Researcher: What chemical problem does this site pose?

Modeller: The target, a bacterial polymerase beta nucleotidyltransferase domain-containing protein, offers a helix where leucines and exposed glycines lie beside lysine and glutamates. Our nanobody has to cover greasy patches while accommodating the neighbouring charges. Every structure and binding effect here is computed, not measured.

Researcher: These are the sequences, numbered sequentially, without an antibody numbering scheme.

Target: MPFGLPPKIIDAIQAYFKQYPEVECVKVYGSRAMGTEKPGSDIDLAIFSNQDKTILVGKILGELEELSTPYLFDVTDYAKIEHPPLKDHIDRVGKIIYKKK

Starting nanobody: QVQLVESGGGLVQAGGSLRLSCAASGYTDSITVMGWFRQAPGKEREGVAAMTSKRGRTLYADSVKGRFTISRDKGKNTVYLQMDSLKPEDTATYYCAAQLRGSPKLTYSHWGQGTQVTVSS

Modelled complex:
């Protein structure tokens, strides 16, 4: 299973982001990207936007919580990361879960 | 319809504290997140803090972490922003914002009128 997630959870995440043209891609990072996850591990998402850079992470997190899944999400706007170790981690291990067609 | 009303702004000396309130009314069951934004003259509006409706997860701008705290009442229709250790750089108009379930844009759809916070040195 990709990212240690059931296919229907992956599908729900992709369908959620498909509704937003501003989102160019979304990468999973953290344990689920490295294959070290536990069943209860968070789903860590980095959002990559187009030139319109105002991504409201709070809106995304609030709406992802409505998906009726047992998983906790962590959402980061890649363009606004100011913490170099986090940005480096995402660059090294991040794997695409959603890409705009 | 959702309406947002802010209160609690004012003039305070550096190092002081203020508590902002935002009361939501109308079809509040549709709200997925409430948050605070601020805008200083000549600057872009920036996010300050947010709280998700379902799980109560909190998010903060780096510039306010450790100094500002977002919270809500039991009914989840009022959010508060406790602002401690205020600096002159925190001077701005503070806006409450909410997003409704199913909104098609990655911007908040509902905004309060704003409340002024002025921090003097």
């Amino acid at each position: 299973m990709p990212f240690g997630l059931p296919p229907k959870i992956i599908d729900a995440i992709q369908a959620y982001f498909k509704q937003y043209p501003e989102v160019e891609c979304v990468k999973v990072y953290g344990s689920r990207a490295m294959g070290t996850e536990k069943p209860g591990s968070d789903i860590d998402l980095a959002i990559f936007s187009n030139q319109d850079k105002t991504i409201l992470v709070g809106k995304i997190l609030g709406e992802l919580e409505e998906l009726s899944t047992p998983y906790l999400f962590d959402v980061t706007d890649y363009a606004k990361i100011e913490h170099p170790p986090l940005k480096d981690h995402i660059d090294r291990v991040g794997k695409i879960i959603y890409k705009k067609k | 319809q959702v309406q947002l009303v802010e209160s609690g702004g004012g003039l305070v000396q550096a190092g002081g504290s203020l508590r902002l309130s935002c009361a939501a009314s109308g079809y509040t069951d549709s709200i997925t997140v409430m948050g605070w934004f601020r805008q200083a003259p000549g600057k872009e509006r920036e996010g300050v803090a947010a709280m998700t409706s379902k799980r109560g997860r909190t998010l903060y701008a780096d510039s306010v972490k450790g100094r500002f705290t977002i919270s809500r009442d039991k009914g989840k229709n009022t959010v508060y922003l406790q602002m401690d250790s205020l600096k002159p750089e925190d001077t701005a108009t503070y806006y409450c914002a909410a997003q409704l379930r199913g909104s098609p844009k990655l911007t908040y759809s509902h905004w309060g009128q704003g409340t002024q916070v002025t921090v003097s040195s």

The first step changes the binder's serine 103 to valine, in CDR3. Is that stronger or weaker?

Modeller: Neither; predicted binding is about level. Ser103 makes backbone hydrogen bonds with target Tyr20 and Lys59, whereas valine only grazes them. The contacts don't explain why that costs so little. Serine stays.

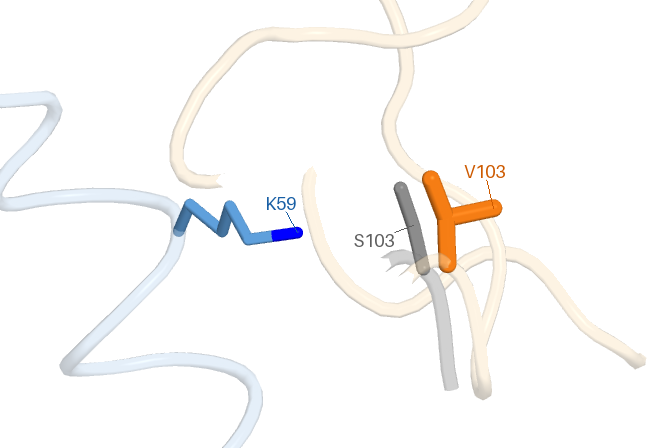
Serine 103 to valine near target Lys59, with the old side chain gray, the new orange and target residues blue. In every panel, a dashed line is a polar contact in that particular model; some don't hold up in repeat predictions, and the text doesn't count them.

Researcher: Does lysine 105 to glycine, also in CDR3, improve affinity?

Modeller: Yes, predicted affinity improves, making this the best design so far. Both residues form a backbone hydrogen bond with target Lys59. Glycine may let the loop settle more easily, or remove a positive charge near that lysine.

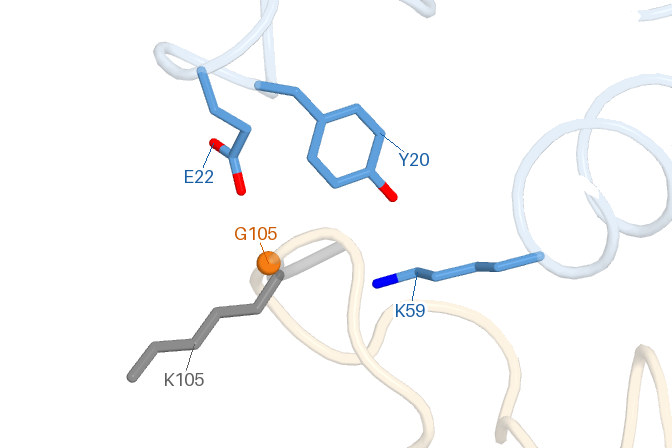
Lysine 105 to glycine, with target Tyr20, Glu22 and Lys59.

Researcher: How does binding shift with threonine 52 to histidine and lysine 54 to phenylalanine, in CDR2?

Modeller: Sharply downward in the prediction, with no reliable placement on the target. Thr52 sits against target Leu61, Gly62 and Glu65, hydrogen-bonding to the glutamate; Lys54 hardly reaches Glu65 and Glu66. The rings may crowd the helix, but neither can be blamed alone.

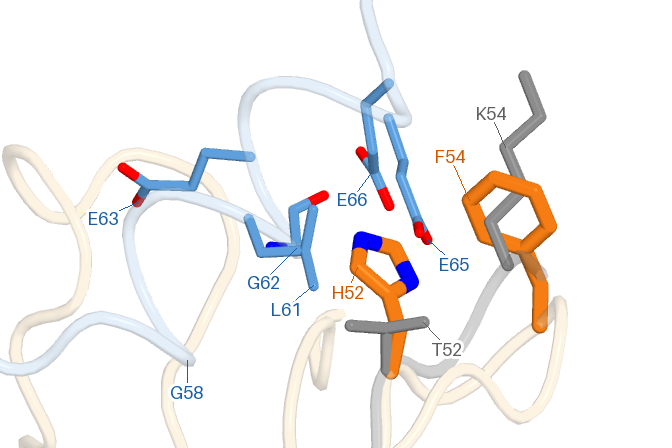
Threonine 52 to histidine and lysine 54 to phenylalanine, overlaid on the earlier pose by target Gly62, Glu65 and Glu66.

Researcher: Is arginine 57 to glycine in CDR2, with tyrosine 108 to aspartate in CDR3, a gain?

Modeller: No, computed affinity is about unchanged, so neither is kept. Arg57's salt bridge to target Asp74 and hydrogen bond to the Phe73 backbone disappear, and Asp108 only brushes target Leu56. New contacts, including binder Gln99 against Leu56, may compensate.

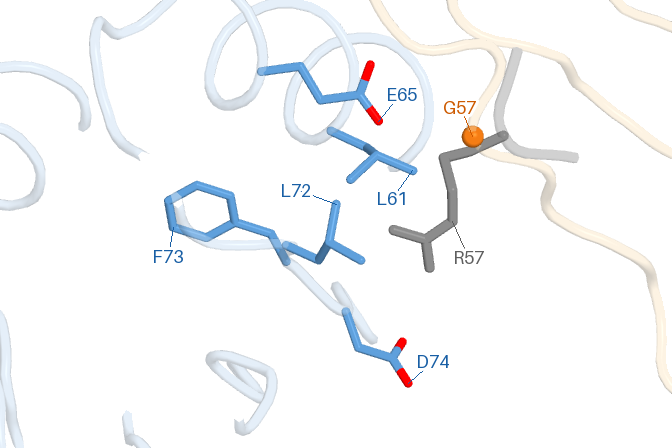
Arginine 57 to glycine, with target Leu61, Phe73 and Asp74.

Researcher: With threonine 52 to valine and arginine 57 to phenylalanine, how would the binder fare?

Modeller: Likely far worse than the best design so far, and no dependable pose emerges. Valine keeps threonine's shape but lacks the hydroxyl for target Glu65, while phenylalanine cannot pair with Asp74. Either loss could contribute.

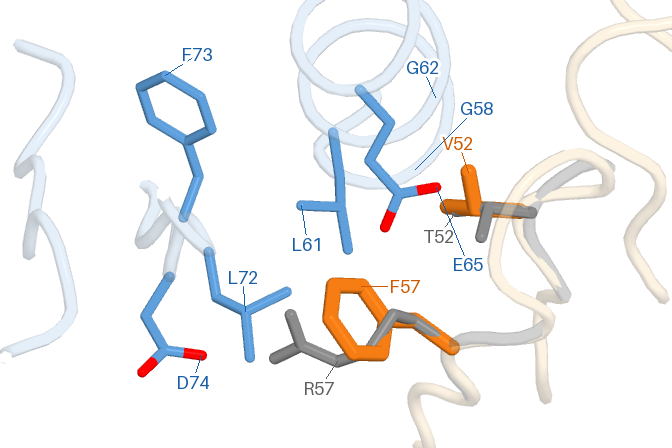
Threonine 52 to valine and arginine 57 to phenylalanine, overlaid on the earlier pose by target Glu65 and Asp74.

Researcher: What do glycine 105 to tyrosine and tyrosine 108 to isoleucine do to affinity?

Modeller: They reduce it in the model. Tyr105 rests against target Glu22 but gives up the backbone bond with Lys59, while Ile108 still covers target Leu56. That points tentatively to position 105.

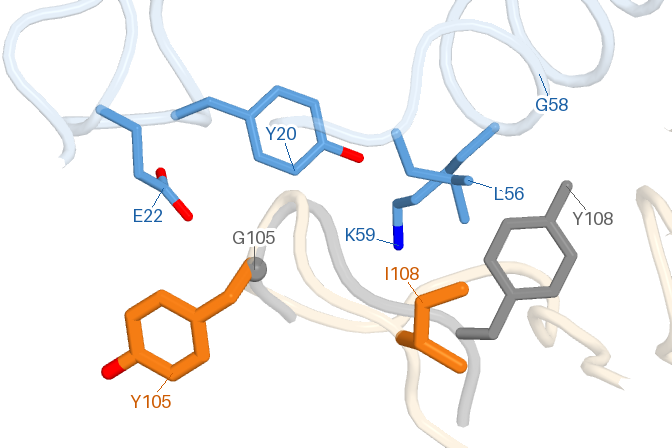
Glycine 105 to tyrosine and tyrosine 108 to isoleucine, with target Glu22, Leu56 and Lys59.

Researcher: Is leucine 59 to phenylalanine, in CDR2, stronger or weaker?

Modeller: Weaker, by prediction. The ring adds target Gly58 to leucine's contacts with Val57 and Leu61, but CDR3 loses backbone bonds with target Lys59 and Glu22. The extra bulk may shift the whole binder.

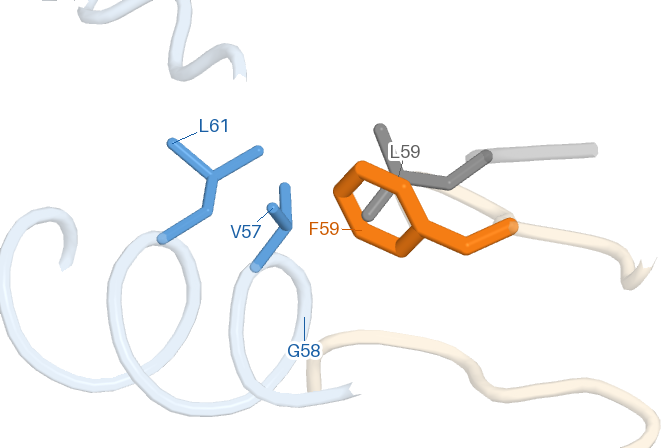
Leucine 59 to phenylalanine, with target Val57, Gly58 and Leu61.

Researcher: Does threonine 52 to asparagine improve affinity?

Modeller: No, predicted affinity drops steeply and the pose becomes uncertain. This isolates position 52. Asparagine can hydrogen-bond too, so polarity alone seems insufficient; threonine's compact shape probably places its hydroxyl at target Glu65 while fitting against Gly62.

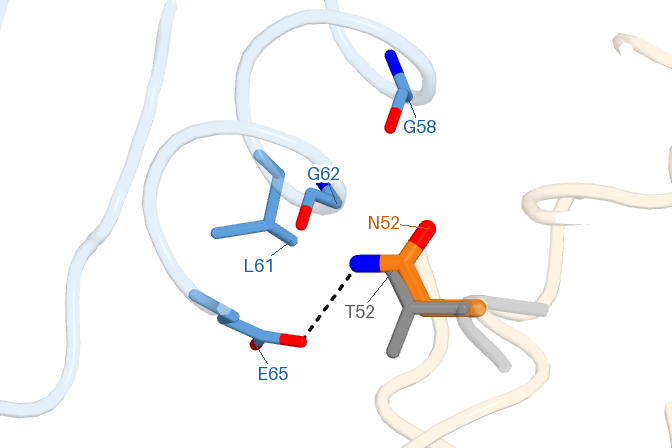
Threonine 52 to asparagine, with target Leu61, Gly62 and Glu65.

Researcher: How does binding shift with valine 33 to leucine in CDR1 and leucine 100 to lysine in CDR3?

Modeller: Upward in the model, and both join the best design so far. Leu33 keeps valine's contact with target Gly58 and reaches Leu56 as well. Position 100 scarcely touches target Glu63 either way, though binder Thr32 and Gly102 now engage it. The pair shares the credit.

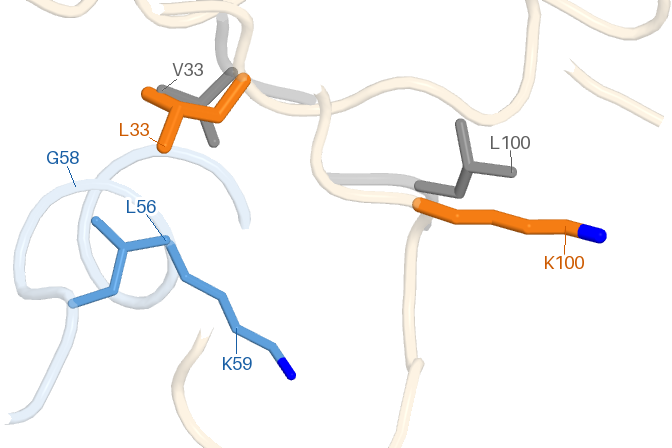
Valine 33 to leucine and leucine 100 to lysine, with target Leu56, Gly58 and Lys59.

Researcher: Is glycine 105 to isoleucine, with leucine 106 to phenylalanine, a gain?

Modeller: No, it lowers computed affinity. Leu106 lies among target Tyr20, Glu22, Ile55 and Ile60, with backbone bonds to Glu22 and Leu56. Ile105 takes over those contacts, and Phe106 moves toward target Gln51 and Lys53. The loop seems to slip by one residue, perhaps with strain.

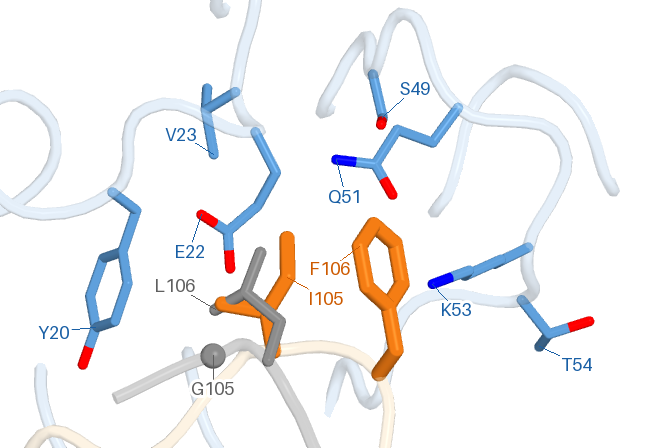
Glycine 105 to isoleucine and leucine 106 to phenylalanine, with target Tyr20, Glu22, Gln51 and Lys53.

Researcher: How would arginine 101 to lysine and leucine 106 to histidine, both in CDR3, fare?

Modeller: Likely far worse. Lys101 fails to keep the salt bridge with target Glu66. His106 hydrogen-bonds to target Glu22 but leaves Tyr20, Ile55 and Ile60, plausibly being too polar for that pocket. The two effects can't be separated.

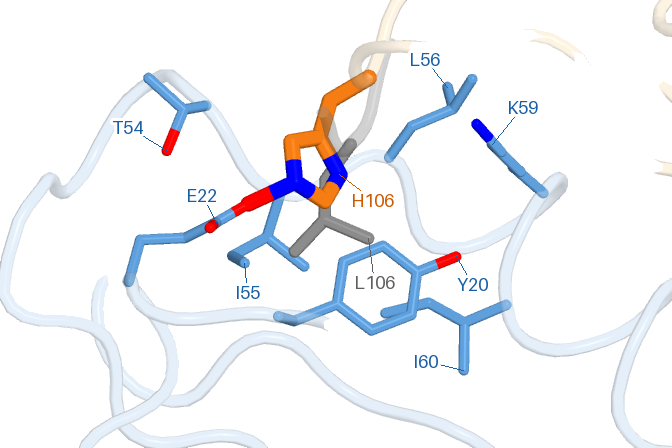
Leucine 106 to histidine, with target Tyr20, Glu22, Ile55 and Ile60.

Researcher: What do leucine 106 to aspartate and threonine 107 to tryptophan do to affinity?

Modeller: They greatly reduce it in the prediction. Asp106 abandons the pocket, as might be expected of an acid beside hydrophobic residues and target Glu22. Thr107 only skims the target, and tryptophan finds no lasting contact.

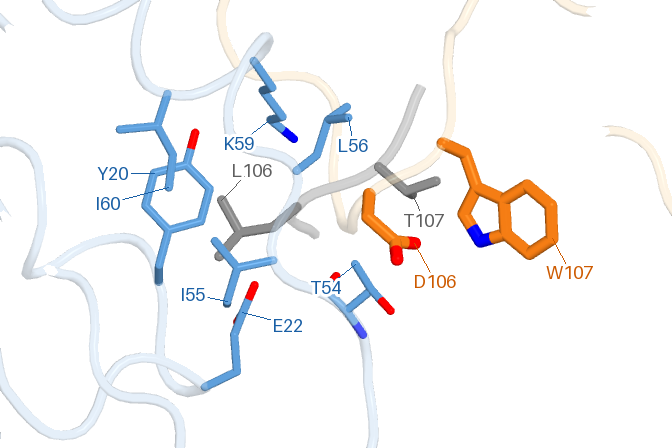
Leucine 106 to aspartate and threonine 107 to tryptophan, with target Glu22, Ile55 and Leu56.

Researcher: Is threonine 32 to isoleucine, in CDR1, stronger or weaker?

Modeller: Much weaker, as modelled. Isoleucine touches target Glu66 as well as threonine's partner Glu63, but binder Leu33 loses target Leu56, and Gly102 and Leu106 each lose a backbone bond. A larger side chain here may dislodge its neighbours.

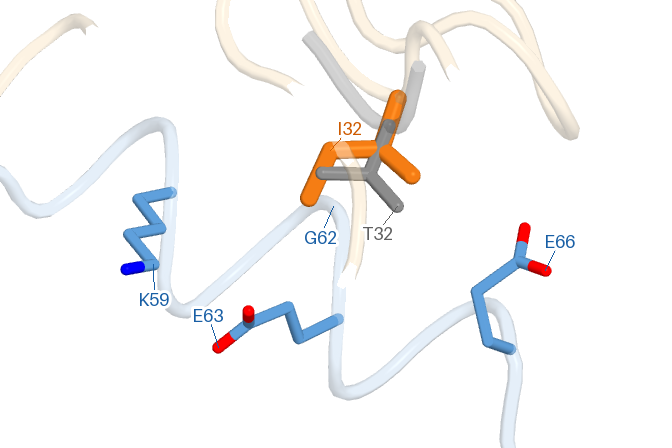
Threonine 32 to isoleucine, with target Glu63 and Glu66.

Researcher: Does glutamine 99 to alanine, in CDR3, improve affinity?

Modeller: Yes, predicted affinity improves, giving a new best design so far. Alanine still meets target Lys59, and binder Leu59 gains contact with target Gly58. Trimming the side chain may allow closer seating.

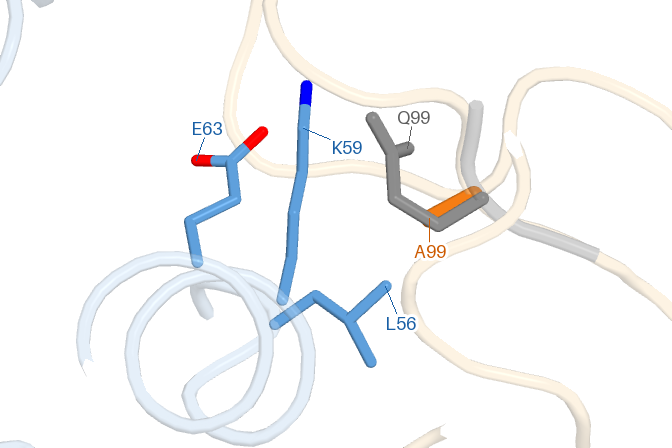
Glutamine 99 to alanine, with target Leu56, Lys59 and Glu63.

Researcher: How does binding shift with leucine 106 to phenylalanine alone?

Modeller: Hardly at all in the model, so leucine stays. The ring fills the same pocket, adds target Val23 and keeps the backbone bond with Leu56. This suggests Ile105 drove the earlier paired loss, although the backgrounds differ.

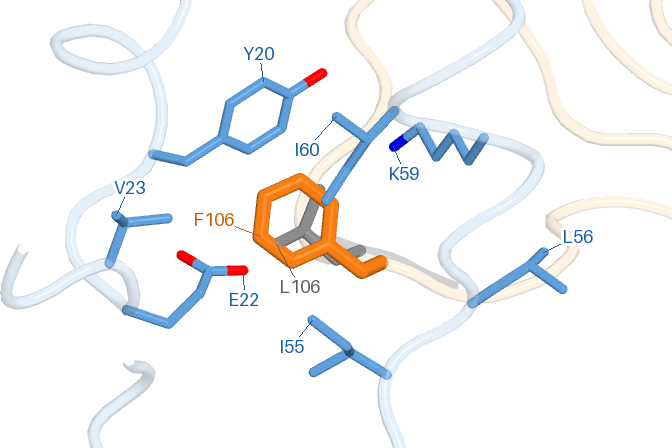
Leucine 106 to phenylalanine, with target Tyr20, Val23, Ile55 and Ile60.

Researcher: Is threonine 32 to arginine a gain?

Modeller: No, it reduces predicted affinity. Arginine spreads from target Glu63 onto Gly62 and Glu66, but binder Arg101 loses its salt bridge there. As with isoleucine, added bulk seems to disturb existing contacts.

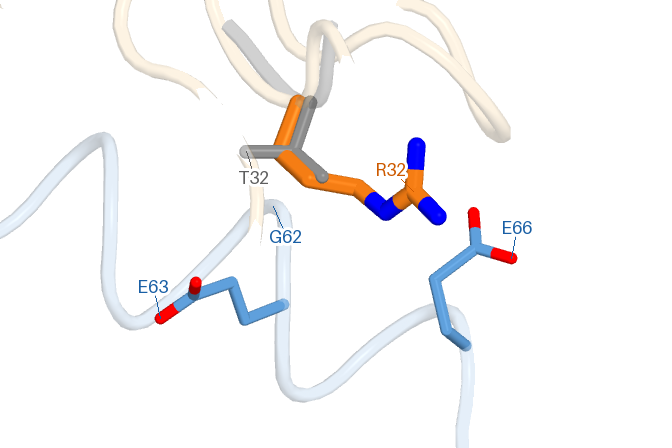
Threonine 32 to arginine, with target Gly62, Glu63 and Glu66.

Researcher: How would leucine 33 to valine fare?

Modeller: Likely worse. Valine touches target Gly58 and Lys59 but no longer reaches Leu56. This reversal supports leucine's own contribution, while Lys100's remains unknown.

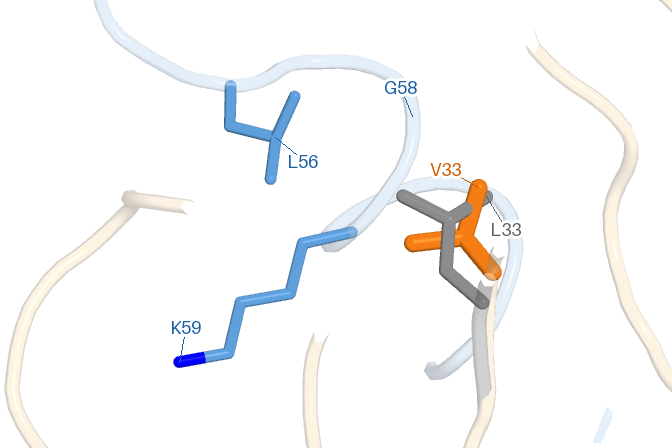
Leucine 33 to valine, with target Leu56, Gly58 and Lys59.

Researcher: Which design is best overall?

Modeller: The one combining lysine 105 to glycine, valine 33 to leucine, leucine 100 to lysine and glutamine 99 to alanine. It is predicted to bind far better than the start, with a confidently modelled interface.

Final nanobody: QVQLVESGGGLVQAGGSLRLSCAASGYTDSITLMGWFRQAPGKEREGVAAMTSKRGRTLYADSVKGRFTISRDKGKNTVYLQMDSLKPEDTATYYCAAAKRGSPGLTYSHWGQGTQVTVSS

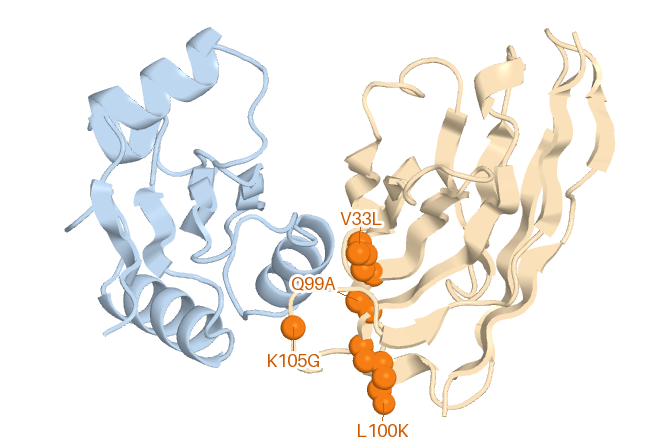
The final complex, target pale blue and binder pale orange, with side chains differing from the start as orange spheres.

Researcher: What does this target want from a binder?

Modeller: The predictions favor Thr52 against the helix, hydrogen-bonded to target Glu65, and leucine or phenylalanine at 106 in the pocket formed by target Tyr20, Ile55 and Ile60. Leu33 supplies the reach to target Leu56, while small residues suit 32, 99 and 105. Arg101 pairs with target Glu66 and seems worth keeping, though it is never changed alone; Arg57's bridge to Asp74 appears more dispensable.

They disfavor replacing Thr52, adding bulk at binder positions 32, 59 or 105, and probably polar residues at 106. An extra contact tends not to pay when it disrupts CDR3's hydrogen bonds or salt bridge.